# Editing a nanobody against a 2OG-Fe(II) oxygenase

The target, a 2OG-Fe(II) oxygenase from Ahtivirus sagseatwo: MTLLNLFPCPIIREPAHPEENYHQVQQEIIPILKAVEEGDLECVSYIYRECKKDKQQAKVGNVLPSWEIEDDLIGKYNLVNLEKRIYESLGKYLAFIKSNKSEQNKENKSVKIKCSWINIAERNKSHDIHAHPGYDIAGIYYFRVSEEQGGITFNNPNAMVYNGNFPEGQMTPMSMEIIPQDGDLFLFPAWLQHGTRPNKSDSPRVSISFNINIE

The starting nanobody: QVQLVESGGGSVQAGGSLRLSCVASGDTVRFYAVGWFRQAPGKEREGVAALLWSSGSTYYADSVKGRFTVSLDNAKNTVYLQMNSLKPEDTALYYCAANGLGRVGDPLSTDKDYWGQGTQVTVSA

Predicted starting complex, target first:
């Protein structure tokens, strides 16, 4: 008898690497926060930009694809250590997805980080459920987050929910929330709907998002 | 421009040990993986041992697991291969090779952007 688990949503969560690498990544990001405080809003999330313009925000979470605006936080600030962390995790992620059979994984895959931006979620802010059309893989690196600042949520793409007595198990939830820690890196399919719970603390949640294409 | 220079090869009897060194220079900040590859006469080049440049995670061919150790000295940009319990089958020209960010895959893959000139290792029975 064989259990078949079909149509998976492969997500990795990779915690901070050995302490030396983690500190290098964190040190690269600190100057960005200072630049944002001084008014540099290039490559900063749309929600944060709207919050800085008075209270005219009447806005609903993720609205416009920053990737069409070609935000390049990693390039602008030369975030080499974050870039290395992302590519290492990508290599593991792609190997895991293809591990069933190596139909010839002797060649490296060309992958490119197409855009990157910083998210700053102040008290009561969240990102509505959204996906990243036009990309293959989406990712988030958590620079600063605590339990009260809300987790990342993923929606089950099999949205036909049933309410019977069939055992739900971890493979059929309608959605999942994962509470991240500082230094966590998530990679997931860009078509997977996700968002964040509201920040209930007085300090901002800070993360870096990026989108990746396989070429 | 990136250069990789190997040293430490030589002749040794079976059961012996050698330590290879690979000094990397140039724009090494943007490496993804670096490792050791070998080519015996009449055979294709194969991966021996490699590591991810940023994390130091290591990967070994099955034929050398437990006998060879790859390591990185970040301060000197030098990758080492400690080879213990050498066998005549380990006789080959050993190369250091690396690839940059933007290309990912098996660190032991021979699909590398930069190659050294090689250093000969000869293990006599």
């Amino acid at each position: 008898m064989t259990l078949l688990n079909l149509f998976p949503c492969p997500i990795i969560r990779e915690p901070a690497h050995p302490e030396e690498n983690y500190h290098q990544v964190q040190q690269e990001i600190i100057p960005i926060l200072k630049a944002v405080e001084e008014g540099d809003l290039e490559c900063v999330s749309y929600i944060y930009r709207e919050c800085k313009k008075d209270k005219q925000q009447a806005k609903v979470g993720n609205v416009l694809p920053s990737w069409e605006i070609e935000d390049d936080l990693i390039g602008k600030y030369n975030l080499v250590n974050l870039e290395k962390r992302i590519y290492e995790s990508l290599g593991k992620y792609l190997a895991f997805i293809k591990s069933n059979k190596s139909e010839q994984n002797k060649e490296n895959k060309s992958v490119k980080i197409k855009c990157s931006w910083i998210n700053i979620a102040e008290r009561n802010k969240s990102h509505d459920i959204h996906a990243h059309p036009g990309y293959d893989i989406a990712g988030i690196y958590y620079f600063r987050v605590s339990e009260e600042q809300g987790g990342i949520t993923f929606n089950n793409p099999n949205a036909m929910v049933y309410n019977g007595n069939f055992p739900e198990g971890q493979m059929t939830p309608m959605s999942m929330e994962i509470i991240p820690q500082d230094g966590d890196l998530f990679l997931f399919p860009a078509w997977l709907q996700h968002g964040t719970r509201p920040n209930k603390s007085d300090s901002p949640r800070v993360s870096i998002s990026f989108n990746i294409n396989i070429e | 421009q990136v250069q990789l220079v190997e040293s430490g090869g030589g002749s040794v009897q079976a059961g012996g040990s050698l330590r290879l060194s690979c000094v990397a220079s140039g724009d090494t900040v943007r490496f993804y993986a670096v490792g050791w590859f070998r080519q015996a006469p009449g055979k294709e080049r194969e991966g021996v041992a490699a590591l991810l440049w940023s994390s130091g995670s290591t990967y070994y061919a099955d034929s050398v697991k437990g006998r060879f150790t790859v390591s990185l000295d970040n301060a000197k940009n030098t990758v080492y291969l400690q080879m213990n319990s050498l066998k005549p089958e380990d006789t080959a020209l050993y190369y250091c090779a690396a690839n940059g960010l933007g290309r990912v895959g098996d660190p032991l893959s021979t699909d590398k952007d930069y190659w050294g000139q090689g250093t000969q290792v000869t293990v006599s029975a």

The site combines a helical stretch of the target, V80 to L94, with a loop leading into its strand residue V111. The binder's CDR1 and CDR2 meet the helix, while CDR3 spans helix and loop. Numbering is sequential along each chain, with no antibody scheme.

All structures and binding outcomes here are computed, not measured. Each round edits the reference, the best design so far.

## Round 1: N99D+R103K

Problem: Would N99D+R103K bind better or worse than the reference?

Solution: Far worse, by prediction. In CDR3, R103 rests against target N108, which N99 only grazes. The variant cannot be placed reliably, and either the added negative charge or the lost guanidinium group could be responsible.

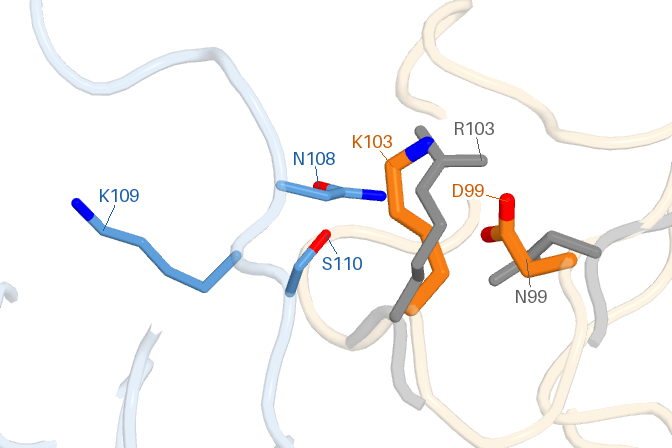
N99D+R103K near target N108, K109 and S110, with old side chains gray, new ones orange and target residues blue. Only one of the repeated predictions is pictured each time, with dashes for its possible hydrogen bonds; a bond that most other predictions lack is treated as absent in the text.

## Round 2: G105Q

Problem: Is G105Q a good or bad idea for binding?

Solution: A bad one; predicted binding drops. CDR3's G105 only brushes target N108. Glutamine packs against target L94 and N108 and hydrogen-bonds to the K109 backbone, but the binder's V104, D111 and S54 lose backbone hydrogen bonds. Fitting a side chain here may displace the loop.

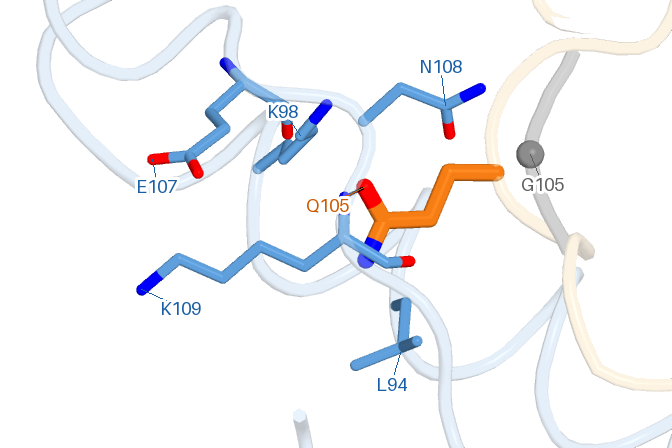
G105Q with target L94, N108 and K109.

## Round 3: S55Y

Problem: Is S55Y bad news for binding?

Solution: Yes, predicted binding suffers badly. CDR2's S55 hydrogen-bonds to target E88 through both backbone and side chain. Tyrosine leaves no dependable model of the complex, perhaps because its rigid ring fits poorly here.

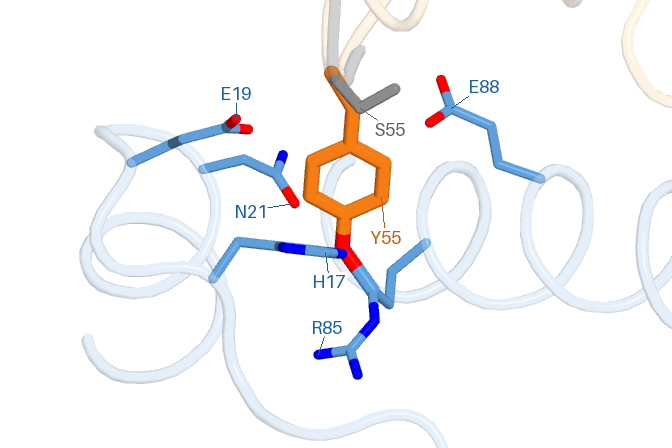
S55Y with target H17, R85 and E88.

## Round 4: R30Y

Problem: Does R30Y make the binder less effective?

Solution: Yes, far less in the prediction. CDR1's R30 forms a salt bridge with target E83. Neutral tyrosine cannot replace that pairing, which may explain why no convincing binding mode emerges.

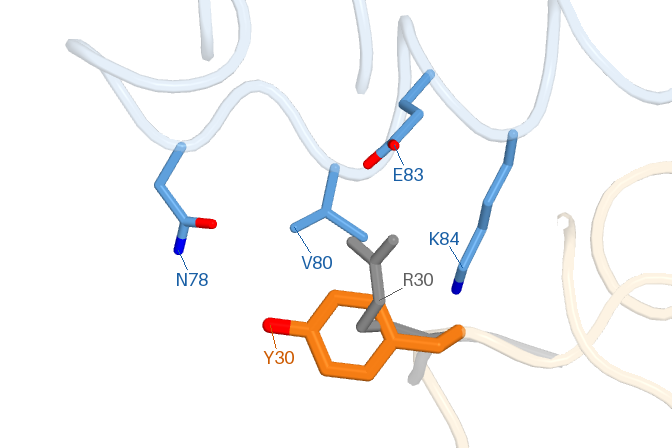
R30Y laid onto the earlier design's pose, near target V80, E83 and K84.

## Round 5: V104I

Problem: Would V104I bind better or worse than the reference?

Solution: Worse, as modelled. CDR3's V104 nestles against target Y87, G91 and V111. Isoleucine keeps the backbone hydrogen bond to target K109 but trades contact with G91 for L90. The smaller valine seems to sit better against the helix.

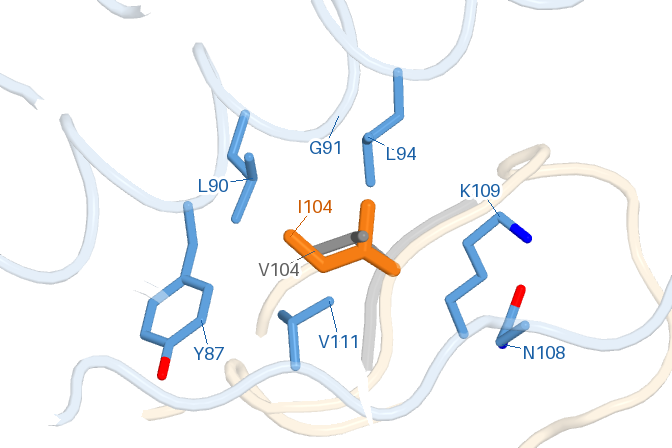
V104I with target Y87, L90, G91 and V111.

## Round 6: W53Y+S55M

Problem: Is W53Y+S55M a good or bad idea?

Solution: A good one; predicted affinity rises, and this becomes the reference. In CDR2, W53 hardly reaches target E88, whereas Y53 makes a backbone hydrogen bond to it. M55 gives up serine's side-chain bond to E88, keeps the backbone one, and packs against target E14, H17, R85 and E88. Binder S57 also gains a hydrogen bond to target K92. Flexible methionine may fit where tyrosine could not, though the two edits cannot be credited separately.

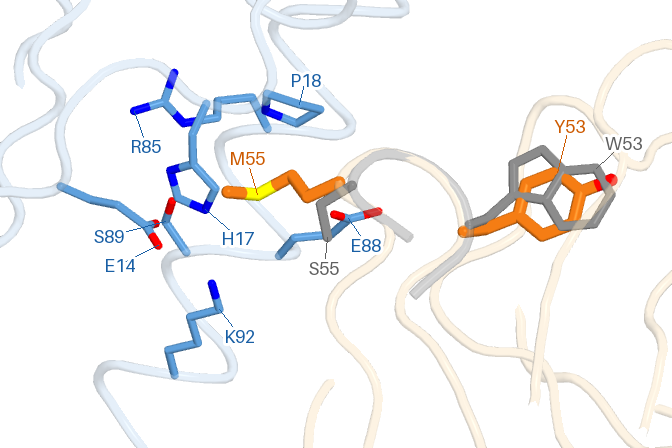
W53Y+S55M with target E14, H17, R85 and E88.

## Round 7: R30Y

Problem: On this new reference, is R30Y bad news?

Solution: Yes, predicted binding again falls steeply. The salt bridge to target E83 is removed and the binder's position becomes uncertain. The revised CDR2 apparently cannot compensate.

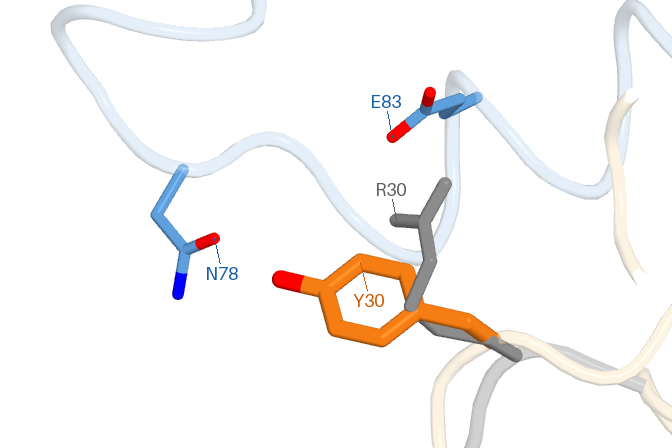
R30Y with target N78 and E83.

## Round 8: Y32D+G105M

Problem: Does Y32D+G105M make the binder less effective?

Solution: Yes, much less by prediction, with no trustworthy placement. CDR1's Y32 lies against target Y87 and E88, so aspartate removes a ring and could bring like charges together. Methionine adds bulk where G105 skims target N108. Either could do the damage.

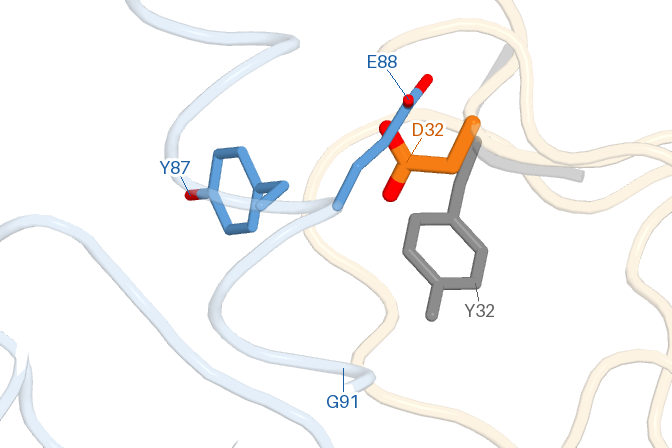
Y32D laid onto the earlier design's pose, near target Y87, E88 and G91.

## Round 9: V104W

Problem: Would V104W bind better or worse than the reference?

Solution: Far worse, in the calculation, and no settled complex results. Valine's spot among target Y87, G91 and V111 probably cannot hold an indole ring, consistent with the milder setback from isoleucine.

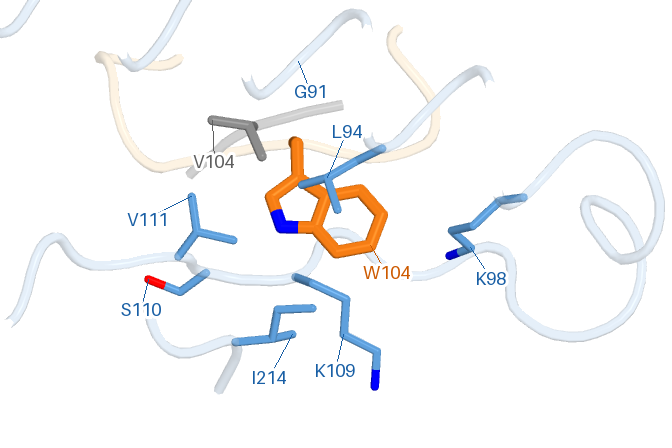
V104W with target G91, L94, K109 and V111.

## Round 10: V29R+M55S

Problem: Is V29R+M55S a good or bad idea?

Solution: A bad one; computed binding drops. In CDR1, R29 keeps valine's backbone hydrogen bond to target K84. S55 regains its side-chain bond to target E88 but loses methionine's broad packing. Hydrogen bonds from binder Y53 and S57 also vanish, as does R103's packing on target N108. This suggests methionine helps, although V29R clouds the comparison.

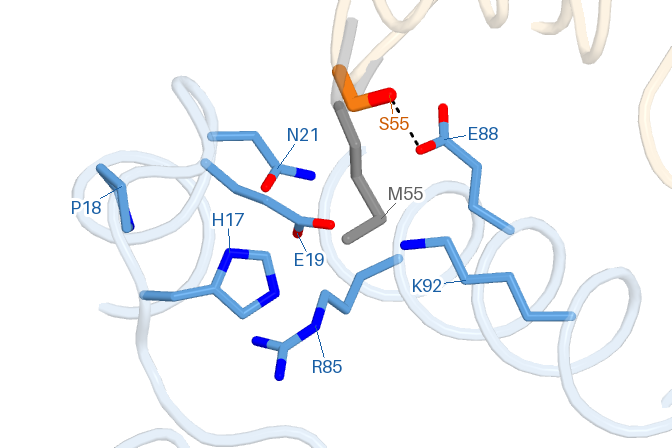
M55S with target H17, R85 and E88.

## Round 11: S54P+S109G

Problem: Is S54P+S109G bad news for binding?

Solution: Yes, predicted binding suffers heavily, and the fit is unresolved. CDR2's S54 packs against target K84 and hydrogen-bonds to N21 and, through its backbone, E88. Proline has neither a hydroxyl nor a backbone NH. In CDR3, glycine removes the S109 hydroxyl that bonds to the target's K106 backbone. Both losses may matter.

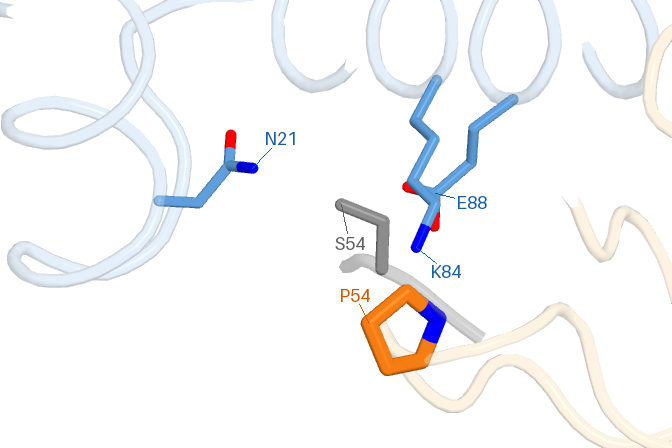
S54P with target N21, K84 and E88.

## Round 12: S54R

Problem: Does S54R make the binder less effective?

Solution: Yes, the forecast is far poorer, with no credible bound arrangement. Serine fits among target N21, K84 and E88. Arginine is probably too long, and its charge may be unwelcome beside K84.

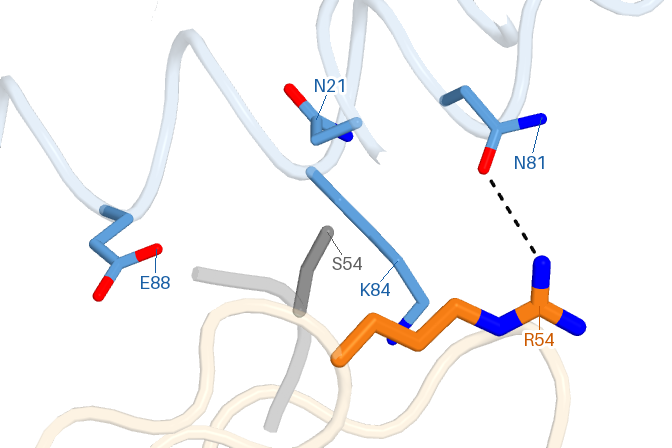
S54R with target N21, K84 and E88.

## Round 13: L52M+G105K

Problem: Would L52M+G105K bind better or worse than the reference?

Solution: Far worse, by prediction, and the binder finds no clear seat. CDR2's L52 leans on target E88, while G105 lies just by target N108. Every replacement of G105 has accompanied a loss, so lysine is suspect, but L52M is not cleared.

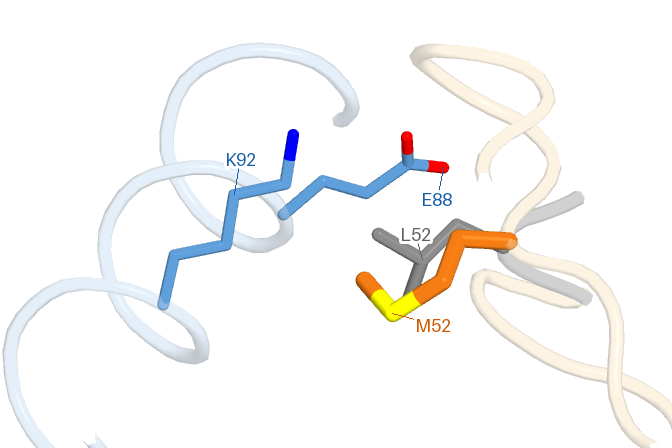
L52M laid onto the earlier design's pose, near target E88 and K92.

## Round 14: S57D+D106P

Problem: Is S57D+D106P a good or bad idea?

Solution: A good one; modelled affinity rises, making this the reference. In CDR2, D57 turns serine's hydrogen bond with target K92 into a salt bridge, and also packs against and hydrogen-bonds to target H17, despite the like charge of target E14 nearby. CDR3's position 106 stays at the fringe, near target N108, while V104 gains packing on target L90. Charge pairing, a loop stiffened by proline, or both may account for the gain.

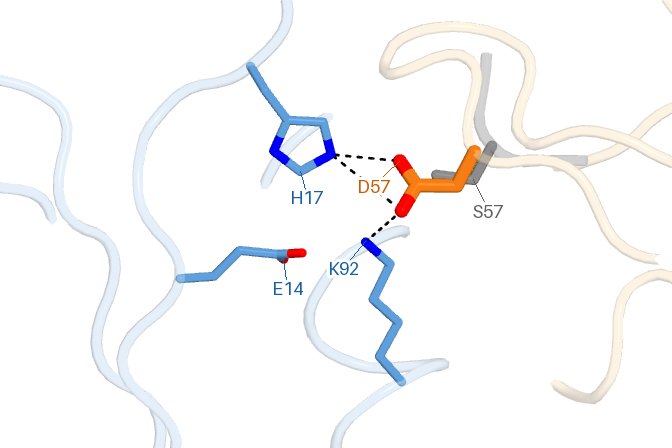
S57D with target E14, H17 and K92.

## Round 15: K112Y

Problem: Is K112Y bad news for binding?

Solution: Yes, predicted binding falls sharply, and the modelled complex is unreliable. CDR3's K112 has only glancing contact with target N108, so the contacts do not explain this.

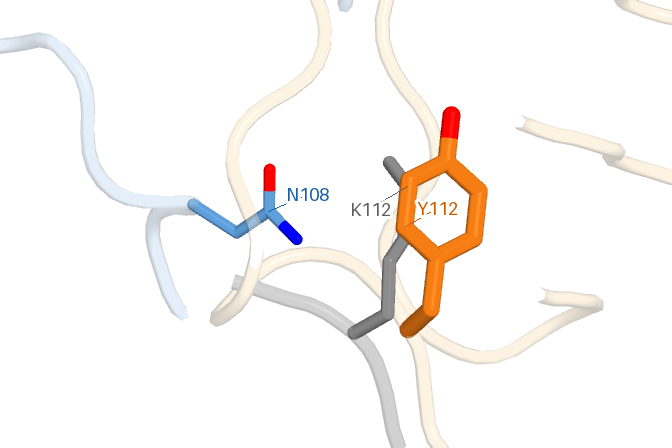
K112Y laid onto the earlier design's pose, near target N108.

## Round 16: L52F

Problem: Does L52F make the binder less effective?

Solution: No, it is predicted to be more effective, and the edit is kept. Leucine packs against target E88; phenylalanine reaches K92 as well. The broader ring plausibly covers the nonpolar stems of both charged side chains.

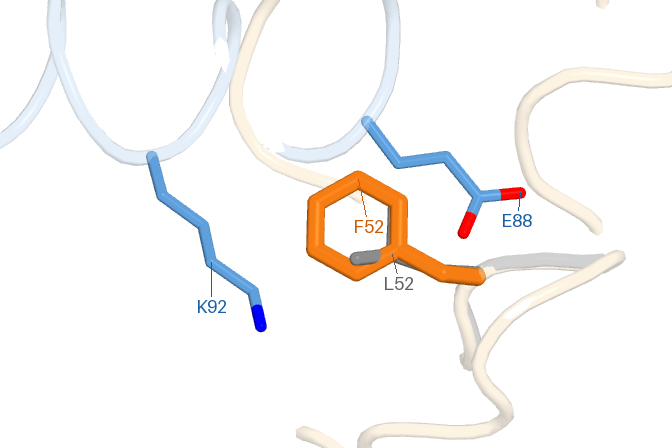
L52F with target E88 and K92.

## What this target wants

The best design carries L52F+W53Y+S55M+S57D+D106P: QVQLVESGGGSVQAGGSLRLSCVASGDTVRFYAVGWFRQAPGKEREGVAALFYSMGDTYYADSVKGRFTVSLDNAKNTVYLQMNSLKPEDTALYYCAANGLGRVGPPLSTDKDYWGQGTQVTVSA

Its interface is modelled with confidence, and its predicted binding is far better than the starting design's.

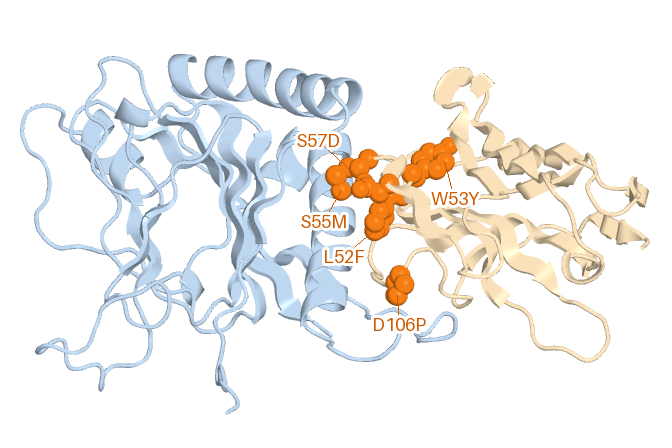
The whole final complex, with the target pale blue, the binder pale orange and side chains that differ from the start as orange spheres.

The predictions favor a CDR2 built around target E88, with backbone hydrogen bonds from binder positions 53 to 55, phenylalanine at 52 and a small serine at 54. They also favor flexible methionine at 55 and aspartate at 57 facing target K92, though each arrived with a partner edit.

In CDR1, they favor a positive R30 opposite target E83, and Y32 stays against target Y87 and E88. In CDR3, they favor compact valine at 104 and glycine at 105, preserving backbone bonds to target K109 and V111.

The changes they argue against are added bulk at binder 54, 104 or 105, and tyrosine at 30, 55 or 112. Extra contacts seem worthwhile when the existing backbone hydrogen bonds survive.